Designing a minibinder against a TlpA family disulfide reductase

The target is a TlpA family protein disulfide reductase from Cutibacterium acnes, or possibly one domain of it.

Target sequence: KGGGPMPDHGLQCLGEGPTVSMSRATSRGVTVVTIWASWCRPCRSEAPLIANAYRRYHDRVHFLGIDYAESDASEAISFAGDAGLTFPHLQDPDSTIQGAWQISGVPVTFIVRDGTIVTRHSGQWRSQRELDSAIDKVIKRTP

Starting design, a minibinder of 68 residues: MHHPTDDLSPEEREEWLREPVEELKKLLDKAGDDEEKRAAHIAFQRNQLRGDGFTAEEVDRAFAKYLR

The two are predicted to dock like this:
């Protein structure tokens, strides 16, 4: 079941860069937000599925990552690059989104449409079909 | 429910536990004396590993071993 609006949280870009407002970054169109950590084995296991979805959908869907509960940005950057997660990533090493976003573990995927969370998936995606179907459902509801 | 960890050898279970707990140690070192941050990091990682399929005893042993 979907939720309410994407909470407004500022998160720093992974590595270097400005703080990004999450409500602003997800305010227009469809955005897949993937919350992960390089130490997280289920995150590693699903990463190829996320990379494949990015390649398939990037012309229609924004992708945004959040490296979560991880202090070493260089390890996270290396993992994302190796896994083909070549869309923008933010970081939350201090777990500031935990309460407001109800994060109880990683990975978590949100699908946000025009600033509203319409899908929340906790845990790794089990198959490419499962992930792609979730994205397709949100795209179809756009018209 | 079947978890991916159900099929792991003892060595594989130990390696899986090591990485997140070593990361927890880094976060605790960074938090210093901030008890609220420390408690939040500990609770999150415990919940994560329990959700991954490890027993409370396995998690506690990994914490004891890698948070030194």
């Amino acid at each position: 079941k979907g939720g309410g609006p994407m909470p407004d949280h500022g998160l720093q870009c992974l590595g270097e860069g400005p703080t990004v407002s999450m409500s602003r970054a997800t305010s227009r169109g469809v955005t897949v937000v993937t919350i992960w950590a390089s130490w997280c084995r289920p995150c590693r296991s699903e990463a190829p599925l996320i990379a494949n979805a990015y390649r398939r959908y990037h012309d229609r869907v924004h992708f945004l990552g959040i490296d979560y509960a991880e202090s070493d940005a260089s390890e996270a950057i290396s993992f994302a690059g190796d896994a083909g997660l070549t869309f923008p990533h933010l970081q939350d090493p201090d777990s500031t989104i935990q309460g407001a976003w109800q994060i109880s573990g990683v990975p978590v995927t949100f699908i946000v449409r025009d600033g509203t969370i319409v899908t929340r998936h906790s845990g790794q995606w089990r198959s490419q079909r499962e992930l792609d179907s979730a994205i397709d459902k949100v795209i179809k509801r756009t018209p | 429910m079947h978890h991916p960890t159900d099929d792991l050898s003892p060595e594989e279970r130990e390696e899986w536990l090591r990485e997140p707990v070593e990361e927890l140690k880094k976060l605790l070192d960074k938090a210093g004396d901030d008890e609220e941050k420390r408690a939040a990091h500990i609770a999150f990682q415990r919940n994560q590993l329990r959700g991954d399929g490890f027993t409370a005893e396995e998690v506690d042993r990994a914490f004891a071993k890698y948070l030194r």

The site consists mostly of target loops. One stretch presents the aromatic W39, followed by C40, P42 and the positively charged R41 and R44. Nearby lie Y68 to S71, the acidic D94, and the loop from S104 to V106. The binder meets this surface with W16, E19, P20, E23 and L27 on its first helix and H41, F44, Q45 and Q48 on its second.

The structures and effects on binding described here are computed, so treat them as plausible guesses and not as measurements. Each step mutates the running best, which begins as the starting design.

What happens when the first helix takes W16T, E19Q and E23D together?

Result: The variant comes out far behind in the prediction, with no reliable placement on the target. Binder W16 had rested against target R41 and P42, E19 had paired with target R41 and R44, and E23 had hydrogen bonded to target S71. Losing a ring, a charge and some reach could each matter, but their shares cannot be separated.

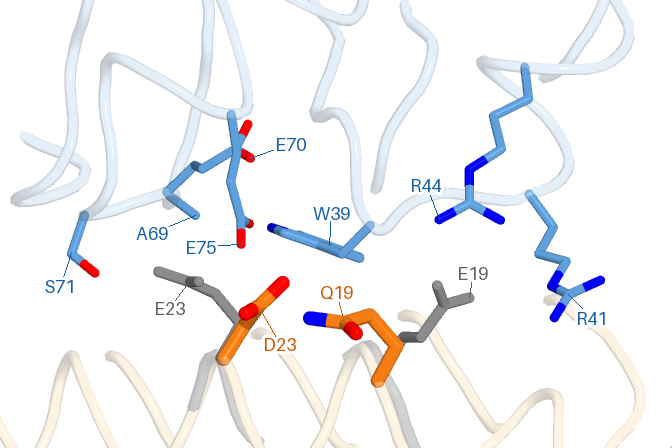
E23D and E19Q are overlaid on the earlier pose near target W39, R41, R44 and S71, with old side chains gray, new ones orange and target residues blue. Only one of the repeated predictions is pictured each time, with dashes for its possible hydrogen bonds; the discussion ignores those that don't recur across predictions.

How does W16E fare, placing an acid beside the target's arginines?

Result: It is a poorer predicted binder. Binder E16 forms salt bridges with target R41 and R44, but the tryptophan's contact with target P42 goes, and binder E19 loses its bridge to R41. The acids may be competing for the same partner.

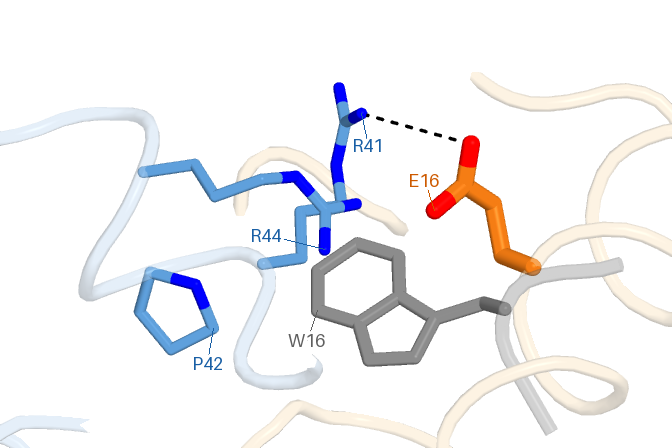
W16E is shown with target R41, P42 and R44.

What if E19Q is combined with A40G and Q48E on the second helix?

Result: The set is predicted to impair binding greatly, and no dependable complex emerges. Binder Q48 had lain against target W39, G105 and V106, hydrogen bonding to the V106 backbone, while binder A40 had no stable contact. A charge in that enclosed spot, a helix-loosening glycine or the neutralizing of E19 could each be responsible.

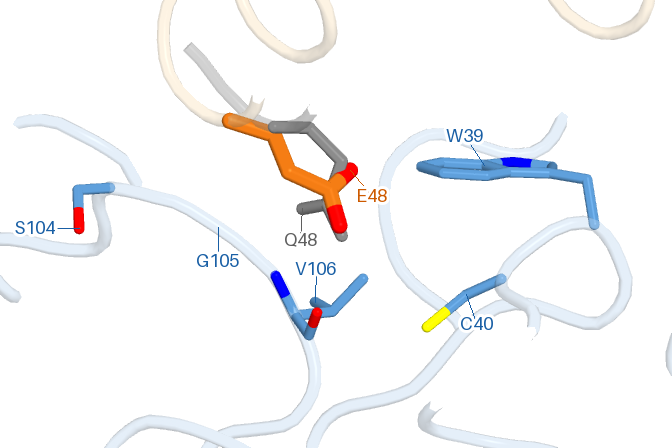
Q48E appears beside target W39, G105 and V106.

What does Q48T do on its own?

Result: It makes a much poorer predicted binder, whose position on the target is uncertain. Threonine is shorter than glutamine and probably cannot reach the backbone of target V106, with nothing else in this variant supplying that hydrogen bond.

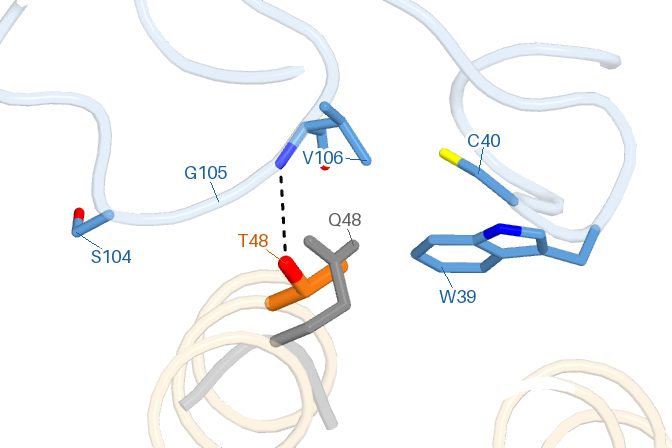
Q48T is drawn with target W39, C40 and the S104 to V106 loop.

And the small polar pair Q45S and Q48D, also on the second helix?

Result: This pair comes out behind in the prediction. Binder D48 keeps the hydrogen bond to target V106 and adds a backbone hydrogen bond with target S104, but neither new side chain lies against target W39 as the glutamines did. Binder E19 also loses its bridge to target R41. Leaving W39 less covered from this side is a likely cost.

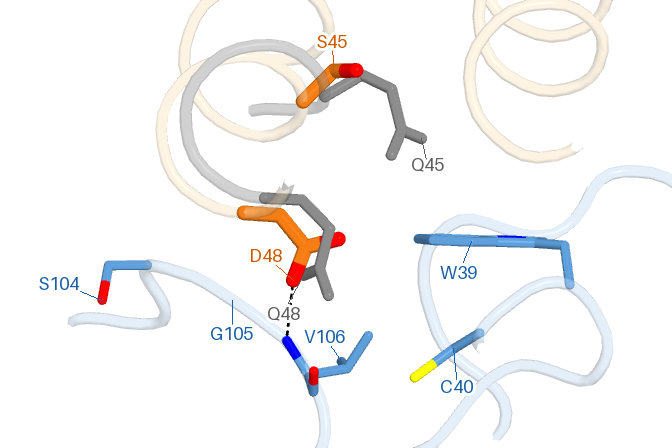
Q48D and Q45S are shown near target W39, S104, G105 and V106.

How do the hydrophobic replacements E19W, F44W and Q48L perform?

Result: They are predicted to impair binding severely, and the binder finds no convincing position. Binder F44 had sat among target W39, Y68, S104 and G105, where tryptophan may be too bulky. The other mutations remove the groups that bonded to the target's arginines and V106 backbone, so no single cause stands out.

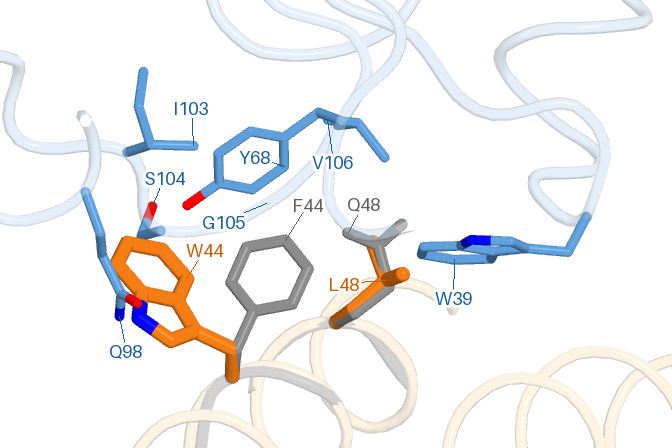
F44W and Q48L are superimposed on the earlier pose among target W39, Y68, G105 and V106.

What about K37V, at a second-helix position that only grazes target D94?

Result: The variant falls behind in the prediction. The binder adopts a different pose, with V37 just brushing target A25. The lysine's charge may help orient this design, but so light a contact does not readily explain the shift.

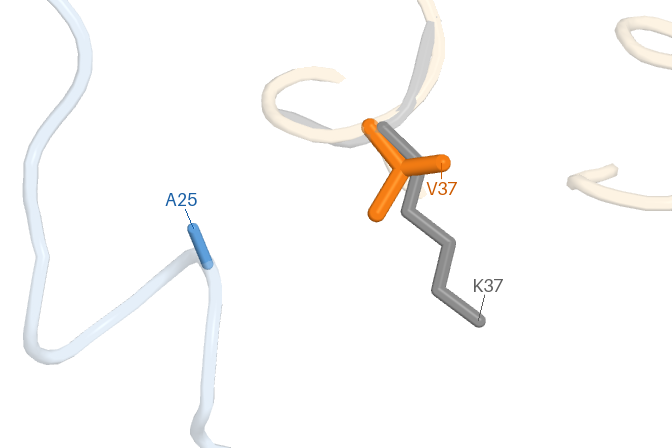
K37V is seen near target A25, with the old binder overlaid on the new pose.

Suppose the first helix carries E15M, E19D and K26E: what follows?

Result: This is a poorer predicted binder. Glancing contacts become firmer, as binder M15 leans on target R41 and binder E26 hydrogen bonds to target S71. The shorter D19 touches target W39 and bridges to R41 but no longer to R44, and binder L27 leaves target S71. The losses may outweigh the gains.

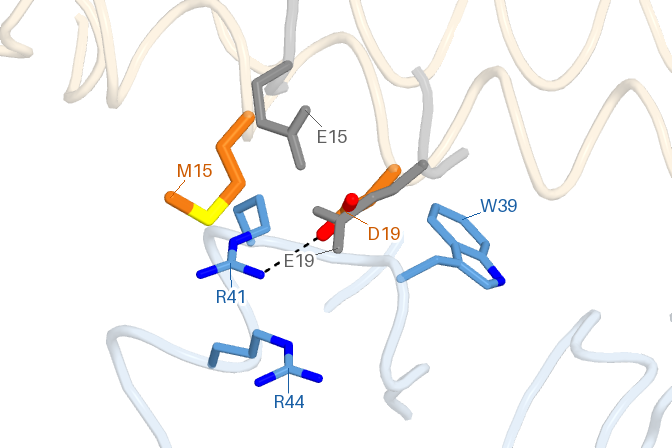
E19D and E15M appear with target W39, R41 and R44.

Where do W16D, P20V and Q48A leave the design?

Result: They leave it far behind in the prediction, without a trustworthy bound structure. Binder P20 and Q48 had both touched target W39, and W16 had covered target R41 and P42. Alanine's side chain cannot hydrogen bond to target V106, so both helices plausibly lose some hold.

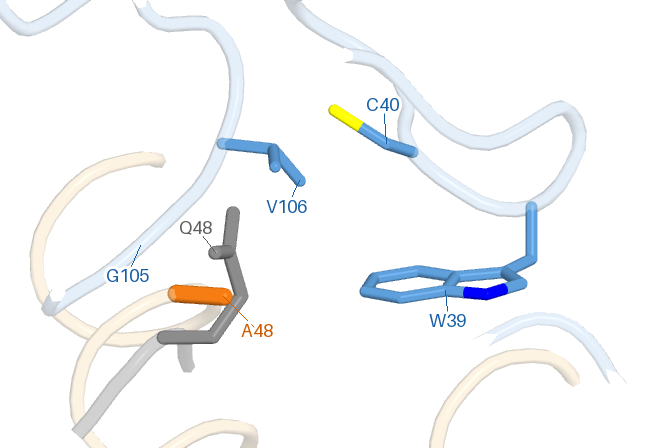
Q48A is shown beside target W39, C40, G105 and V106.

What does F44N do, trading a second-helix ring for a small amide?

Result: It is predicted to improve binding and becomes the running best. Binder N44 gives up the phenylalanine's contacts with target W39, S104 and G105, but hydrogen bonds to target Y68 and rests against Y68 and Q98. Elsewhere, binder K26 and K37 gain salt bridges to target E75 and D94, respectively. The amide seems to suit these polar neighbors, and its smaller size may let the helices settle differently.

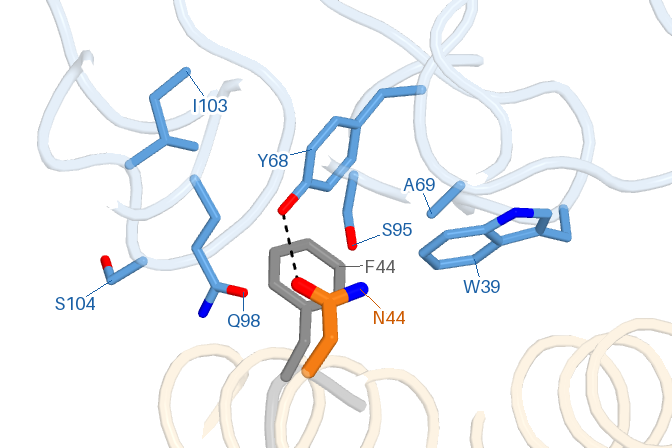
F44N is drawn among target W39, Y68, Q98 and S104.

With N44 in place, what comes of P20A, L27M and K37F?

Result: The combination is a poorer predicted binder, and its pose changes. Binder A20 loses the proline's contact with target W39, and M27 leaves target A69 and S71 to skim Y54 and T86. Binder F37 lies against target A25, H62 and L64, away from D94. Whether lost contacts or the new ring drive the move is unclear.

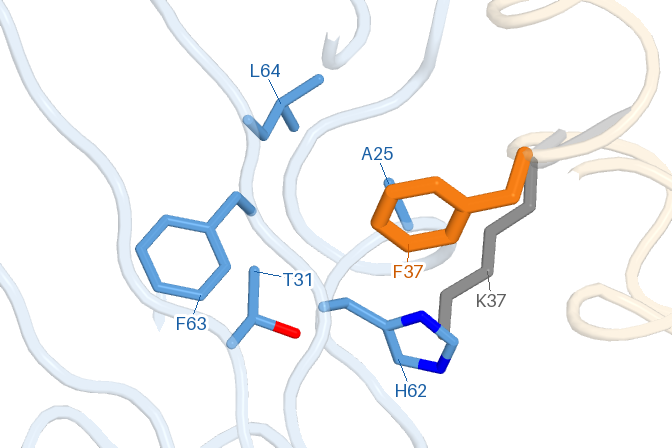
K37F is shown near target A25, H62 and L64, with the old binder superimposed on the new pose.

How does K37L behave as a single mutation?

Result: It comes out far behind in the prediction, and no bound arrangement is credible. Binder K37 had both touched target D94 and formed a salt bridge with it. Leucine cannot pair charges, which suggests that this version of the interface depends on that bridge.

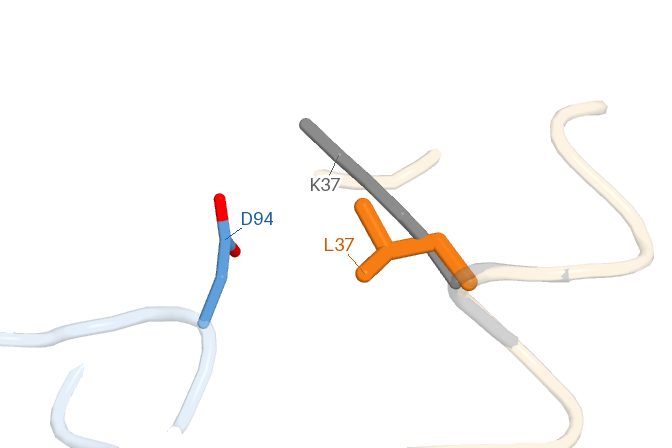
K37L is overlaid on the earlier pose next to target D94.

What is the effect of E19K, K30S and N44Y?

Result: Together they are predicted to impair binding sharply, leaving the binder's placement unresolved. Binder K19 would face target R41 and R44 with a like charge, and S30 may be too short for the lysine's hydrogen bond to the target S71 backbone. Binder Y44 returns bulk beside target Y68. Any of these could contribute.

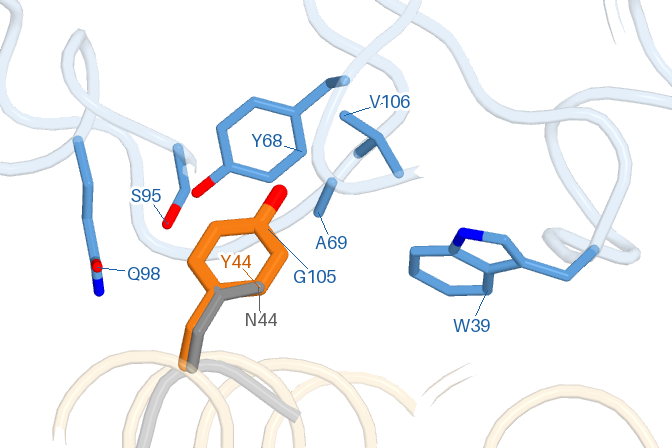
N44Y is placed on the earlier pose among target W39, Y68, S95 and Q98.

What about A40N and Q45M on the second helix?

Result: The pair comes out ahead in the prediction, and both mutations join the running best. Binder N40, like the alanine, has no persistent target contact, and M45 lies against target W39 as the glutamine did. Methionine may suit that aromatic surface better, but the contacts do not explain the gain, and neither mutation is tested alone.

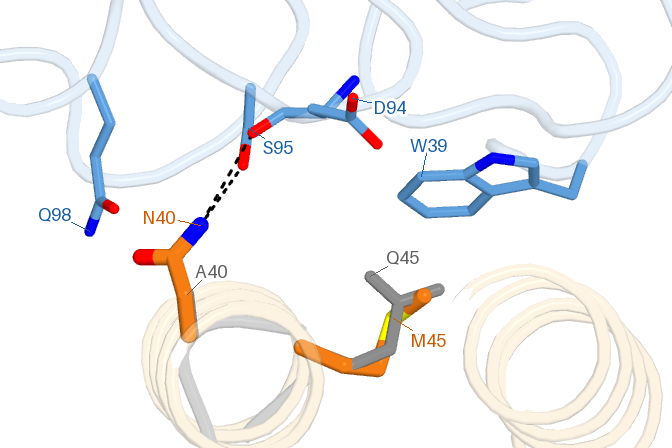
Q45M and A40N appear with target W39, D94, S95 and Q98.

What happens when the same helix takes K37L, Q48V and D52W?

Result: This is a better predicted binder, and all three mutations are carried forward. Binder D52 had only brushed target P42, whereas W52 lies across target W39, C40 and P42 and hydrogen bonds to the V106 backbone. Binder V48 gives up the glutamine's bond to that backbone but stays against target W39 and G105. Binder L37 touches target D94 without a salt bridge. Since K37L alone fared so badly, the tryptophan may be compensating, although V48, N40 and M45 were also absent from that test.

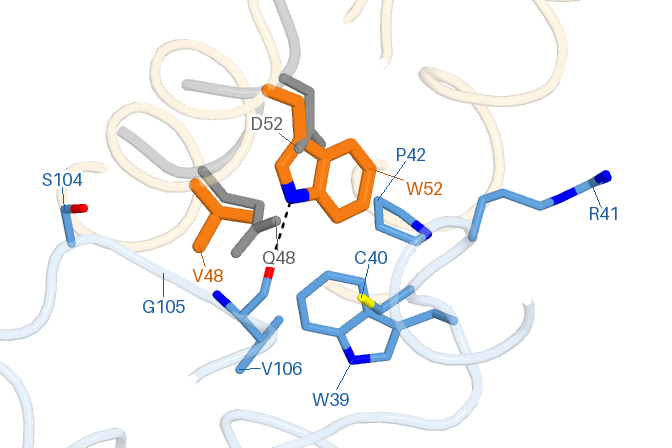
Q48V and D52W are drawn with target W39, C40, P42, G105 and V106.

How does the design respond to E23P and L27M on the first helix?

Result: It becomes a far poorer predicted binder. Binder P23 still touches target W39, but loses the glutamate's contact with target E70 and its hydrogen bonds to the side chain and backbone of S71. Binder M27 keeps target A69 and loses S71. Binder K26 gains a bridge to target D72, binder N44 bonds to target S95, and a like charge near target E70 and E75 is removed. Releasing S71, perhaps with proline straining the helix, appears to cost more.

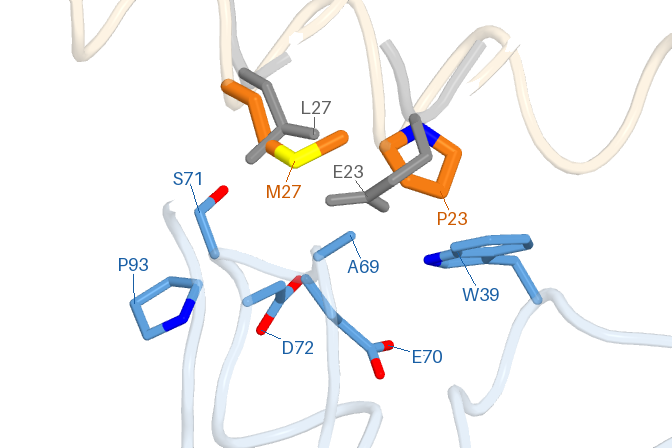
E23P and L27M are shown near target W39, A69, E70, S71 and D72.

The overall best design carries K37L, A40N, F44N, Q45M, Q48V and D52W. It is a far better predicted binder than the start, with a confidently modelled interface.

Final sequence: MHHPTDDLSPEEREEWLREPVEELKKLLDKAGDDEELRANHIANMRNVLRGWGFTAEEVDRAFAKYLR

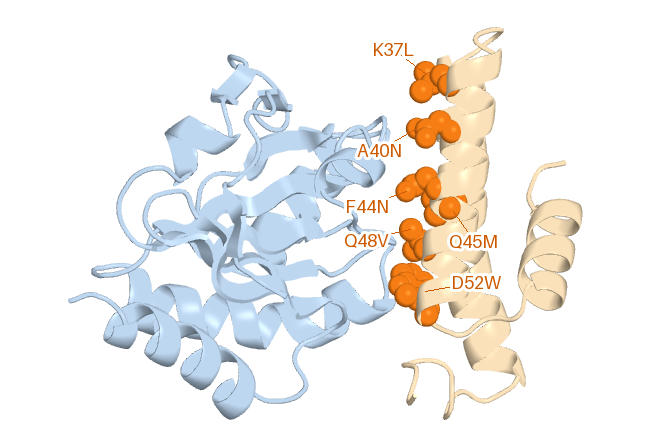
The whole final complex is shown with the target pale blue, the binder pale orange and side chains that differ from the start as orange spheres.

So what does this target want from a binder? The predictions favor hydrophobic cover around target W39, supplied by binder P20, M45, V48 and W52, together with a hydrogen bond to the target V106 backbone. Binder Q48 or W52 can provide that bond, and the only favored replacement of Q48 comes alongside W52.

Toward target Y68 and Q98, they favor a small amide over phenylalanine at binder position 44. In the final model, binder N40 adds hydrogen bonds to target S95 and the D94 backbone, while binder L37 and H41 rest against D94. On the first helix, they favor a large ring at 16 against target R41 and P42, a glutamate at 19 that reaches target R41 and R44, and binder E23, L27 and K30 around target S71, with binder K26 pairing with target E75.

The predictions disfavor removing the lysine at binder position 37 on its own. Judging from combined mutations, they also argue against small polar residues at 45 and 48, loss or reversal of the charge at 19, and changes at 23 and 27 that let go of target S71.